The target is DnaJ homolog subfamily C member 17.

Target sequence: MAKDLLKMDLYGLLGVENTATTKEIKKAYRQKALTCHPDKNPDNPKAVELFHQLSQALEVLTDAAARAAYDKICAAKKFGGQRGKLRPRLRKRCISAEHLRKR

Starting binder: SRRRRRLRRVANRVKREFLAGRMSATEVFFEGLRAMNRYDEEPAEEDENEAEVERIMNAFYALQRGLLRVMLEGGPEAMADFARMLRRQLRAA

Computed backbone of the complex, before any changes:
């Protein structure tokens, strides 16, 4: 199991909440994986890498034992003072960042 | 239901196209993704054989797991081997 997977926000990669059901996770995977179609991007290493990451997220989050282990690691990290590192960059395509001011 | 029948027809078609050599394993998987997304976007009907739908979707997820392994650890020869194994399995069924 790659350590890089444990550093990724798998729920954020799929665009689901950490309370998502297995069905919701599979649905989100299907929608995002279509954007990585190799016929549209045959030599695009970003598309292949994204397909890989999405598929790994699916494997972890749809396996009850793997998901429980992942969630336990995330809970141990979640309040060390860091908000998800991917959220500020991946919220929108625009560079004007999303700011969570409505708390 | 119409959406279940459509999903089943796509599954049967991609199996035939793959066995005939007209569709790659990667193409089969992405056609499966499209079909599953269409199934989710269409309205639910009350006469569903949900076990059949789940079986079809699980077959596509099993294909995804095989493709992922080949993409992570293999090259073009590993993909060809995977395709041959998959054809053998589908013909035996």
């Amino acid at each position: 199991m790659a350590k890089d997977l444990l550093k990724m926000d798998l729920y954020g990669l799929l665009g689901v909440e950490n309370t998502a059901t297995t069905k919701e996770i599979k649905k989100a995977y299907r929608q995002k994986a279509l954007t990585c179609h190799p016929d549209k991007n045959p030599d695009n290493p970003k598309a292949v890498e994204l397909f890989h990451q999405l598929s790994q997220a699916l494997e972890v989050l749809t396996d009850a034992a793997a998901r429980a282990a992942y969630d336990k690691i995330c809970a141990a990290k979640k309040f060390g003072g860091q908000r998800g590192k991917l959220r500020p960059r991946l919220r929108k395509r625009c560079i004007s960042a999303e700011h969570l001011r409505k708390r | 239901s119409r959406r279940r029948r459509r999903l089943r027809r796509v599954a049967n078609r991609v199996k035939r196209e793959f066995l005939a050599g007209r569709m790659s394993a990667t193409e089969v998987f992405f056609e499966g993704l499209r079909a599953m997304n269409r199934y989710d976007e269409e309205p639910a009907e009350e006469d569903e054989n949900e076990a059949e739908v789940e079986r079809i979707m699980n077959a596509f997820y099993a294909l995804q797991r095989g493709l992922l392994r080949v993409m992570l650890e293999g090259g073009p020869e590993a993909m060809a081997d995977f395709a041959r194994m998959l054809r053998r399995q589908l013909r035996a069924a």

All structures and binding outcomes here are computed predictions, not measurements.

The first variant changes binder Leu68 to Ala, in helix 3, and predicted binding is improved. Leucine lies against target His52 and Ser55, whereas alanine meets target Phe51. Binder Glu27 also stops sitting near the like-charged target Asp39, although binder Asn37 loses a hydrogen bond to target Arg30. The smaller side chain may let the helix settle more comfortably. This becomes the working design.

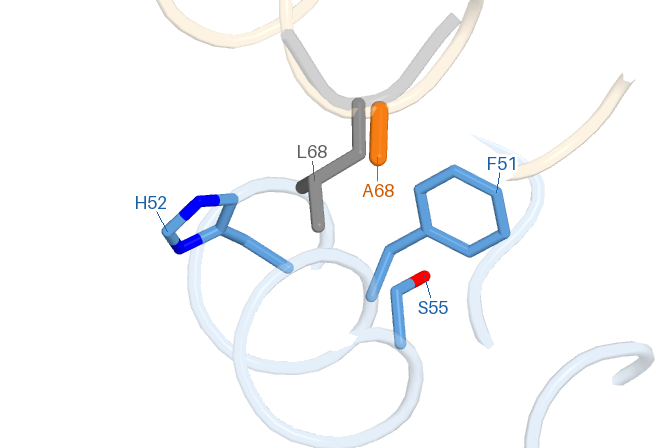
Leu68 to Ala near target Phe51, His52 and Ser55, with the old binder laid onto the new pose, the old side chain gray, the new one orange and target residues blue. Dashes in these pictures mark polar contacts in a single prediction; the text goes by what most predictions agree on, which may be fewer bonds.

Mutating Leu63 to Ile, also in binder helix 3, improves predicted binding. Neither side chain has a steady contact with the target, but binder Arg34 now meets target Leu34, and binder Leu67 meets target Phe51. The effect is probably indirect, perhaps a small adjustment in helix packing. Ile63 joins Ala68 in the working design.

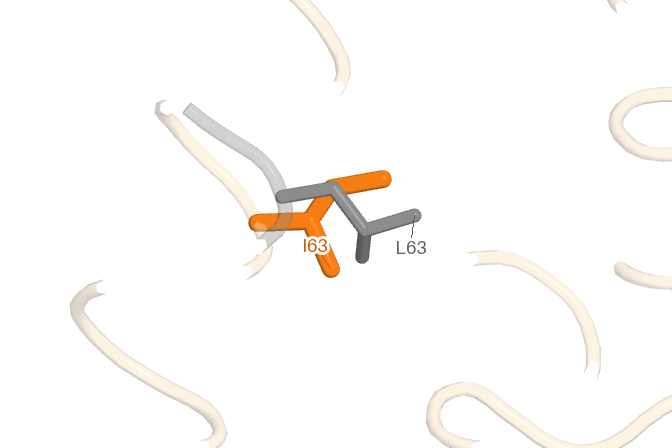
Leu63 to Ile, with no target residue close enough to draw.

With Leu72 to Val in binder helix 3, predicted binding is reduced. Valine keeps the contact with target His52, but binder Ala68 loses its own contact there, and binder Arg34 leaves target Leu34. Leucine's extra reach may help seat this end of the helix, and it stays.

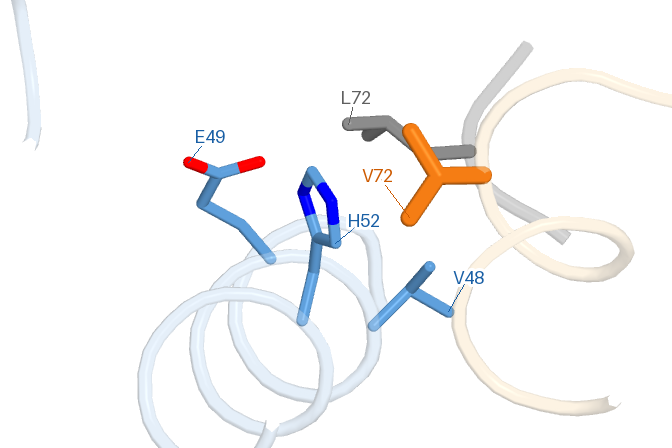
Leu72 to Val beside target Val48, Glu49 and His52.

Changing Leu67 to Phe in the same helix greatly reduces predicted binding. Leucine rests against target Phe51, while the phenylalanine finds no steady partner. Binder helix 2 also loses contacts with target Leu34, Pro38 and Phe51, and a new one between binder Tyr61 and target Arg30 does not compensate. In these surroundings, the ring seems to disturb the overall fit.

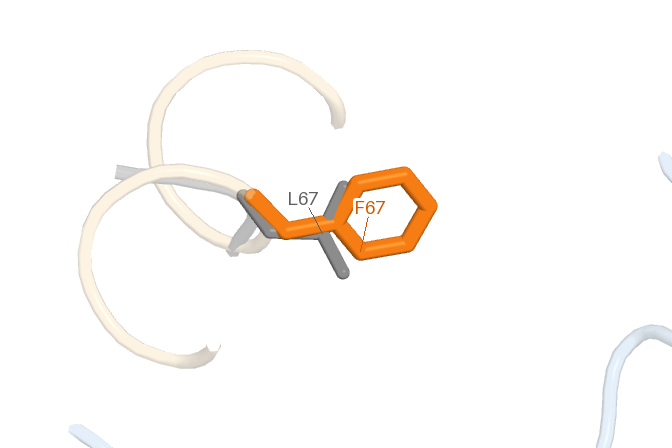
Leu67 to Phe, with the old binder laid onto the new pose and no target residue near enough to draw.

In binder helix 2, Phe30 to Ile leaves predicted binding sharply reduced. The ring spans target Cys36, His37, Pro38 and Phe51, where a short loop adjoins the helices. Isoleucine only grazes target Leu34, and binder Thr26 comes away from target Pro38. Hydrophobicity alone apparently cannot replace a broad, flat ring.

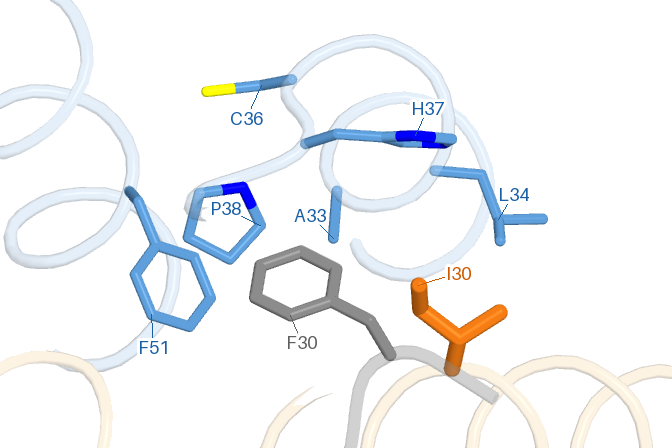
Phe30 to Ile among target Leu34, Cys36, His37, Pro38 and Phe51.

Binder Phe30 to Ala also brings a large reduction in predicted binding. Of the ring's partners, alanine keeps only target His37. Binder Tyr61 and Ala68 lose target Tyr29 and Phe51, respectively, suggesting that filling this site helps position helix 3 as well.

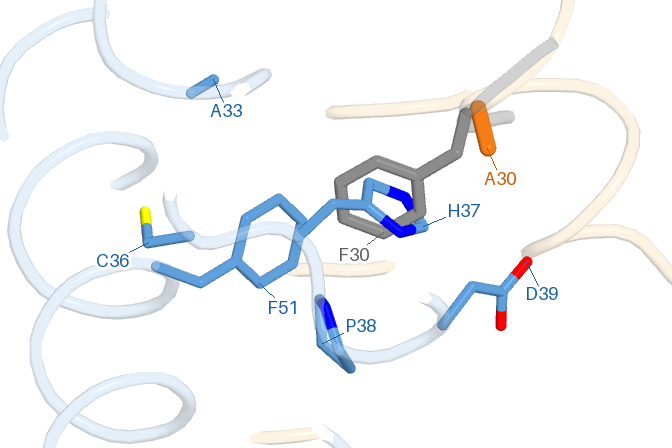
Phe30 to Ala near target Cys36, His37, Pro38 and Phe51.

For Gln64 to Val in binder helix 3, predicted binding is greatly reduced. Glutamine hydrogen-bonds to target Tyr29 and Ser55, whereas valine simply leans on that tyrosine. Helix 2 contacts rearrange too, with binder Phe29 trading target Tyr29 for His37. The lost hydrogen bonds could matter, but so could valine's branching, which puts bulk right beside the backbone.

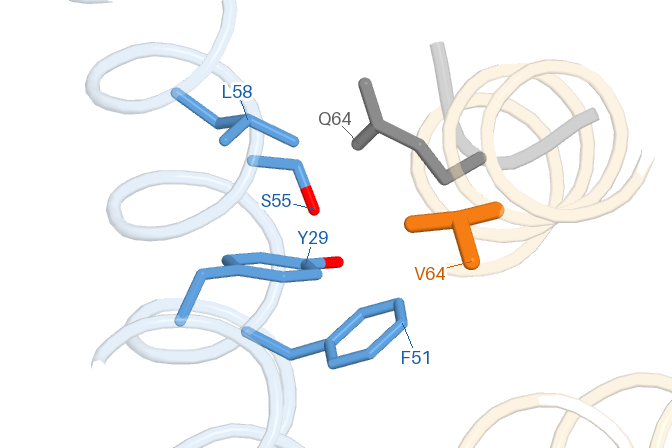
Gln64 to Val facing target Tyr29, Phe51, Ser55 and Leu58.

The mutation Glu54 to Leu, earlier in binder helix 3, reduces predicted binding. Glutamate forms a salt bridge with target Lys26, while leucine makes no lasting target contact. Binder Gln64 also loses its hydrogen bond to target Tyr29. An acidic side chain appears useful opposite this basic stretch of the target.

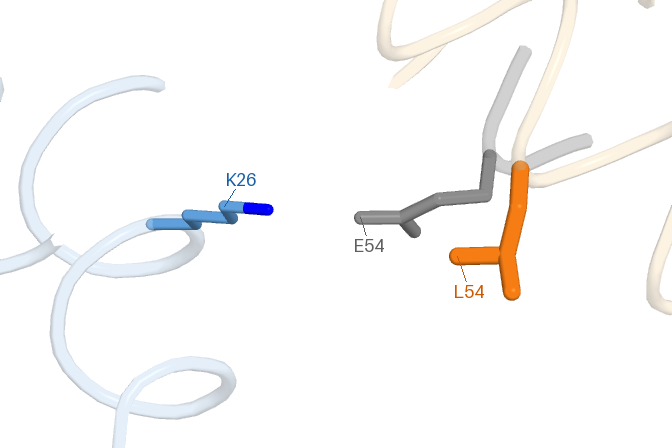
Leucine and glutamate in the Glu54 to Leu mutation, beside target Lys26.

Switching Leu33 to Lys in binder helix 2 reduces predicted binding severely. Leucine nestles against target Arg30, Ala33 and Leu34. The lysine variant cannot be placed reliably on the target, so there are no new contacts to interpret. A likely cause is the cost of burying a positive charge in a largely nonpolar patch next to an arginine.

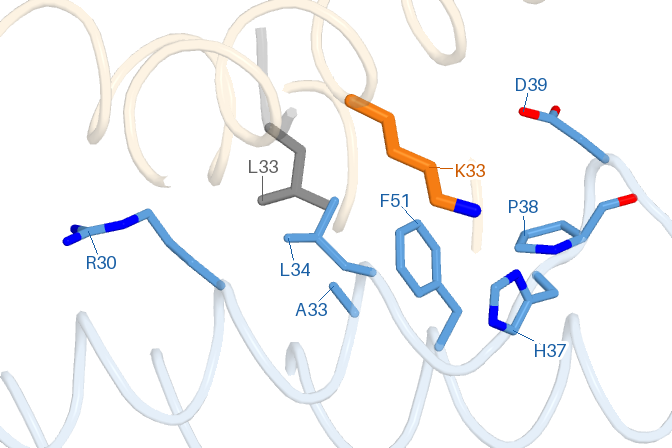
Leu33 to Lys, with nearby target residues including Arg30, Ala33 and Leu34.

With binder Glu54 to Tyr, predicted binding is reduced. Tyrosine hydrogen-bonds to target Lys23, but the salt bridge to target Lys26 is gone, as is the bond between binder Gln64 and target Tyr29. Both neutral replacements fall short of glutamate, which points to the value of its charge.

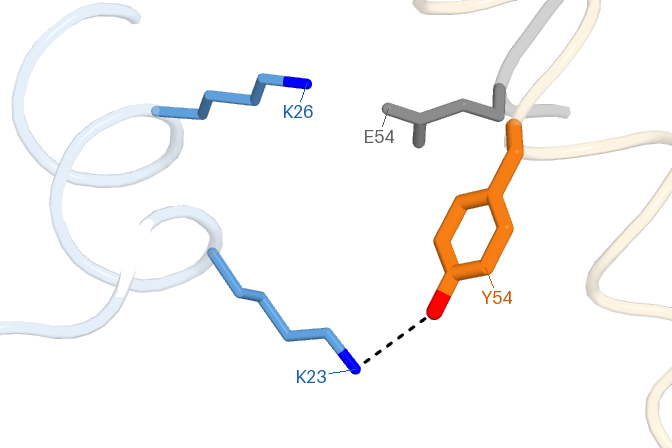
Glu54 to Tyr near target Lys23 and Lys26.

Binder Phe30 to Leu reduces predicted binding, though less than isoleucine or alanine does. Leucine retains target His37 but gives up Cys36, Pro38 and Phe51. Binder Phe29 and Met71 pick up target His37 and Pro38, respectively, which may soften the loss. Phenylalanine stays in the working design.

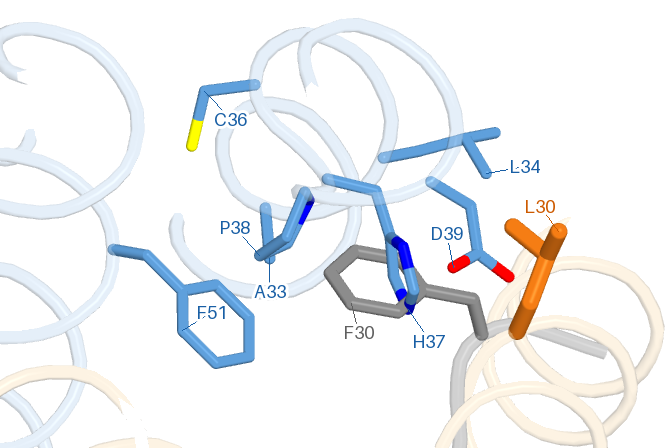
Phe30 to Leu beside target Cys36, His37, Pro38 and Phe51.

A variant carrying Tyr61 to Asp in binder helix 3 has reduced predicted binding. Tyrosine lies against target Lys26, Tyr29 and Leu58 and hydrogen-bonds to target Arg30. Aspartate forms salt bridges with target Lys26 and Arg30, and binder Arg69 gains one with target Glu59. These charge pairs apparently cannot repay the loss of the ring's packing and of several helix 2 contacts.

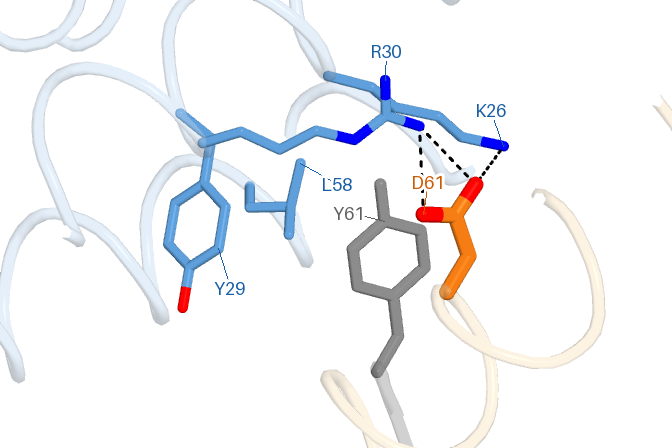
Tyr61 to Asp among target Lys26, Tyr29, Arg30 and Leu58.

Taking binder Tyr61 to Lys greatly reduces predicted binding, and no trustworthy bound arrangement emerges. Like aspartate, lysine removes the ring, but it would also bring positive charge toward target Lys26 and Arg30. That repulsion plausibly explains the larger drop.

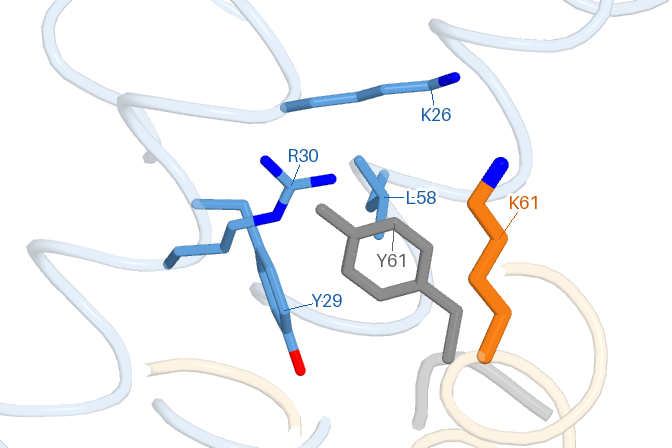
Tyr61 to Lys with target Lys26, Tyr29, Arg30 and Leu58.

With binder Gln64 to Gly, predicted binding is greatly improved. Glutamine's hydrogen bonds to target Tyr29 and Ser55 disappear, and glycine only brushes those residues and target Phe51, so the contacts alone do not explain the gain. Removing the side chain may let helix 3 sit closer, whereas branched valine would obstruct it. The hydrogen bonds are evidently dispensable, and Gly64 enters the working design.

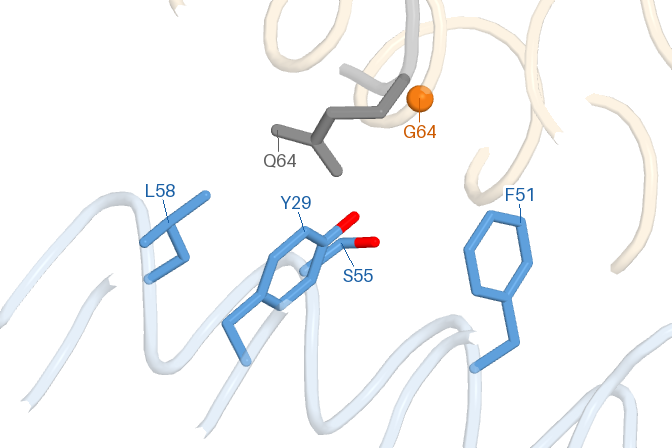
Gln64 to Gly opposite target Tyr29, Phe51, Ser55 and Leu58.

Binder Leu67 to Phe, now tried alongside Gly64, reduces predicted binding. Here leucine makes only light contact with target Phe51 and phenylalanine engages it more fully, but binder Leu72 loses target Val48. In both backgrounds the ring costs contacts elsewhere, suggesting that it is too bulky for this position.

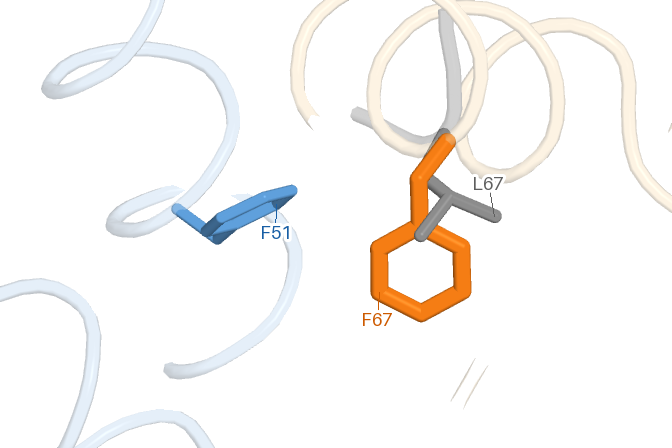
Leu67 to Phe next to target Phe51.

Mutating Arg34 to Leu in binder helix 2 leaves predicted binding essentially unchanged. Arginine skims target Leu34 and His37, while the new leucine sits against target Leu34. This nonpolar contact brings no clear benefit, perhaps because the position is peripheral, and the mutation is not kept.

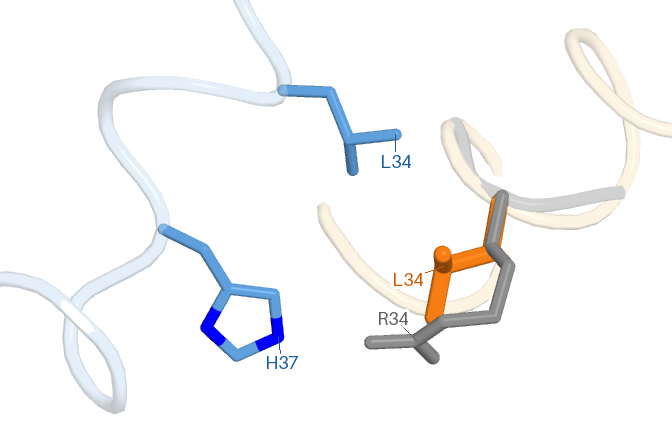
Binder Arg34 to Leu near target Leu34 and His37.

The best design overall combines Leu68 to Ala, Leu63 to Ile and Gln64 to Gly. Its predicted binding is greatly improved over the start, and its interface is modeled with confidence.

Final binder: SRRRRRLRRVANRVKREFLAGRMSATEVFFEGLRAMNRYDEEPAEEDENEAEVERIMNAFYAIGRGLARVMLEGGPEAMADFARMLRRQLRAA

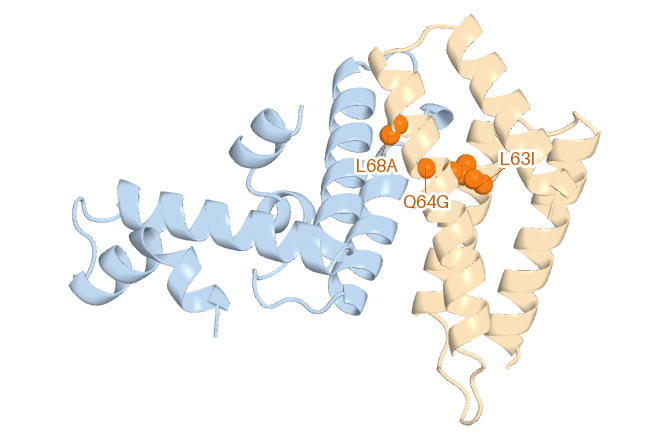
The whole final complex, with the target pale blue, the binder pale orange and side chains that differ from the start as orange spheres.

For this target, the predictions favor a hydrophobic face built from two binder helices. Helix 2 does best with aromatic Phe30 against target Cys36, His37 and Pro38, and nonpolar Leu33 against target Arg30, Ala33 and Leu34. Helix 3 does best with Tyr61 against target Lys26, Tyr29 and Leu58, acidic Glu54 paired with target Lys26, and Leu72 reaching target Val48 and His52. Binder Phe29 and Met71 also cover target Phe51, and binder Asp40 pairs with target Arg30, though no variant tests those positions.

Where helix 3 passes target Phe51, His52 and Ser55, the predictions prefer small residues, binder Gly64 and Ala68, with Ile63 probably helping indirectly. On the binder, they argue against valine at 64 or 72, a bulky ring at 67, lysine at 33 or 61, a neutral residue at 54, and giving up the aromatic ring at 30 or 61.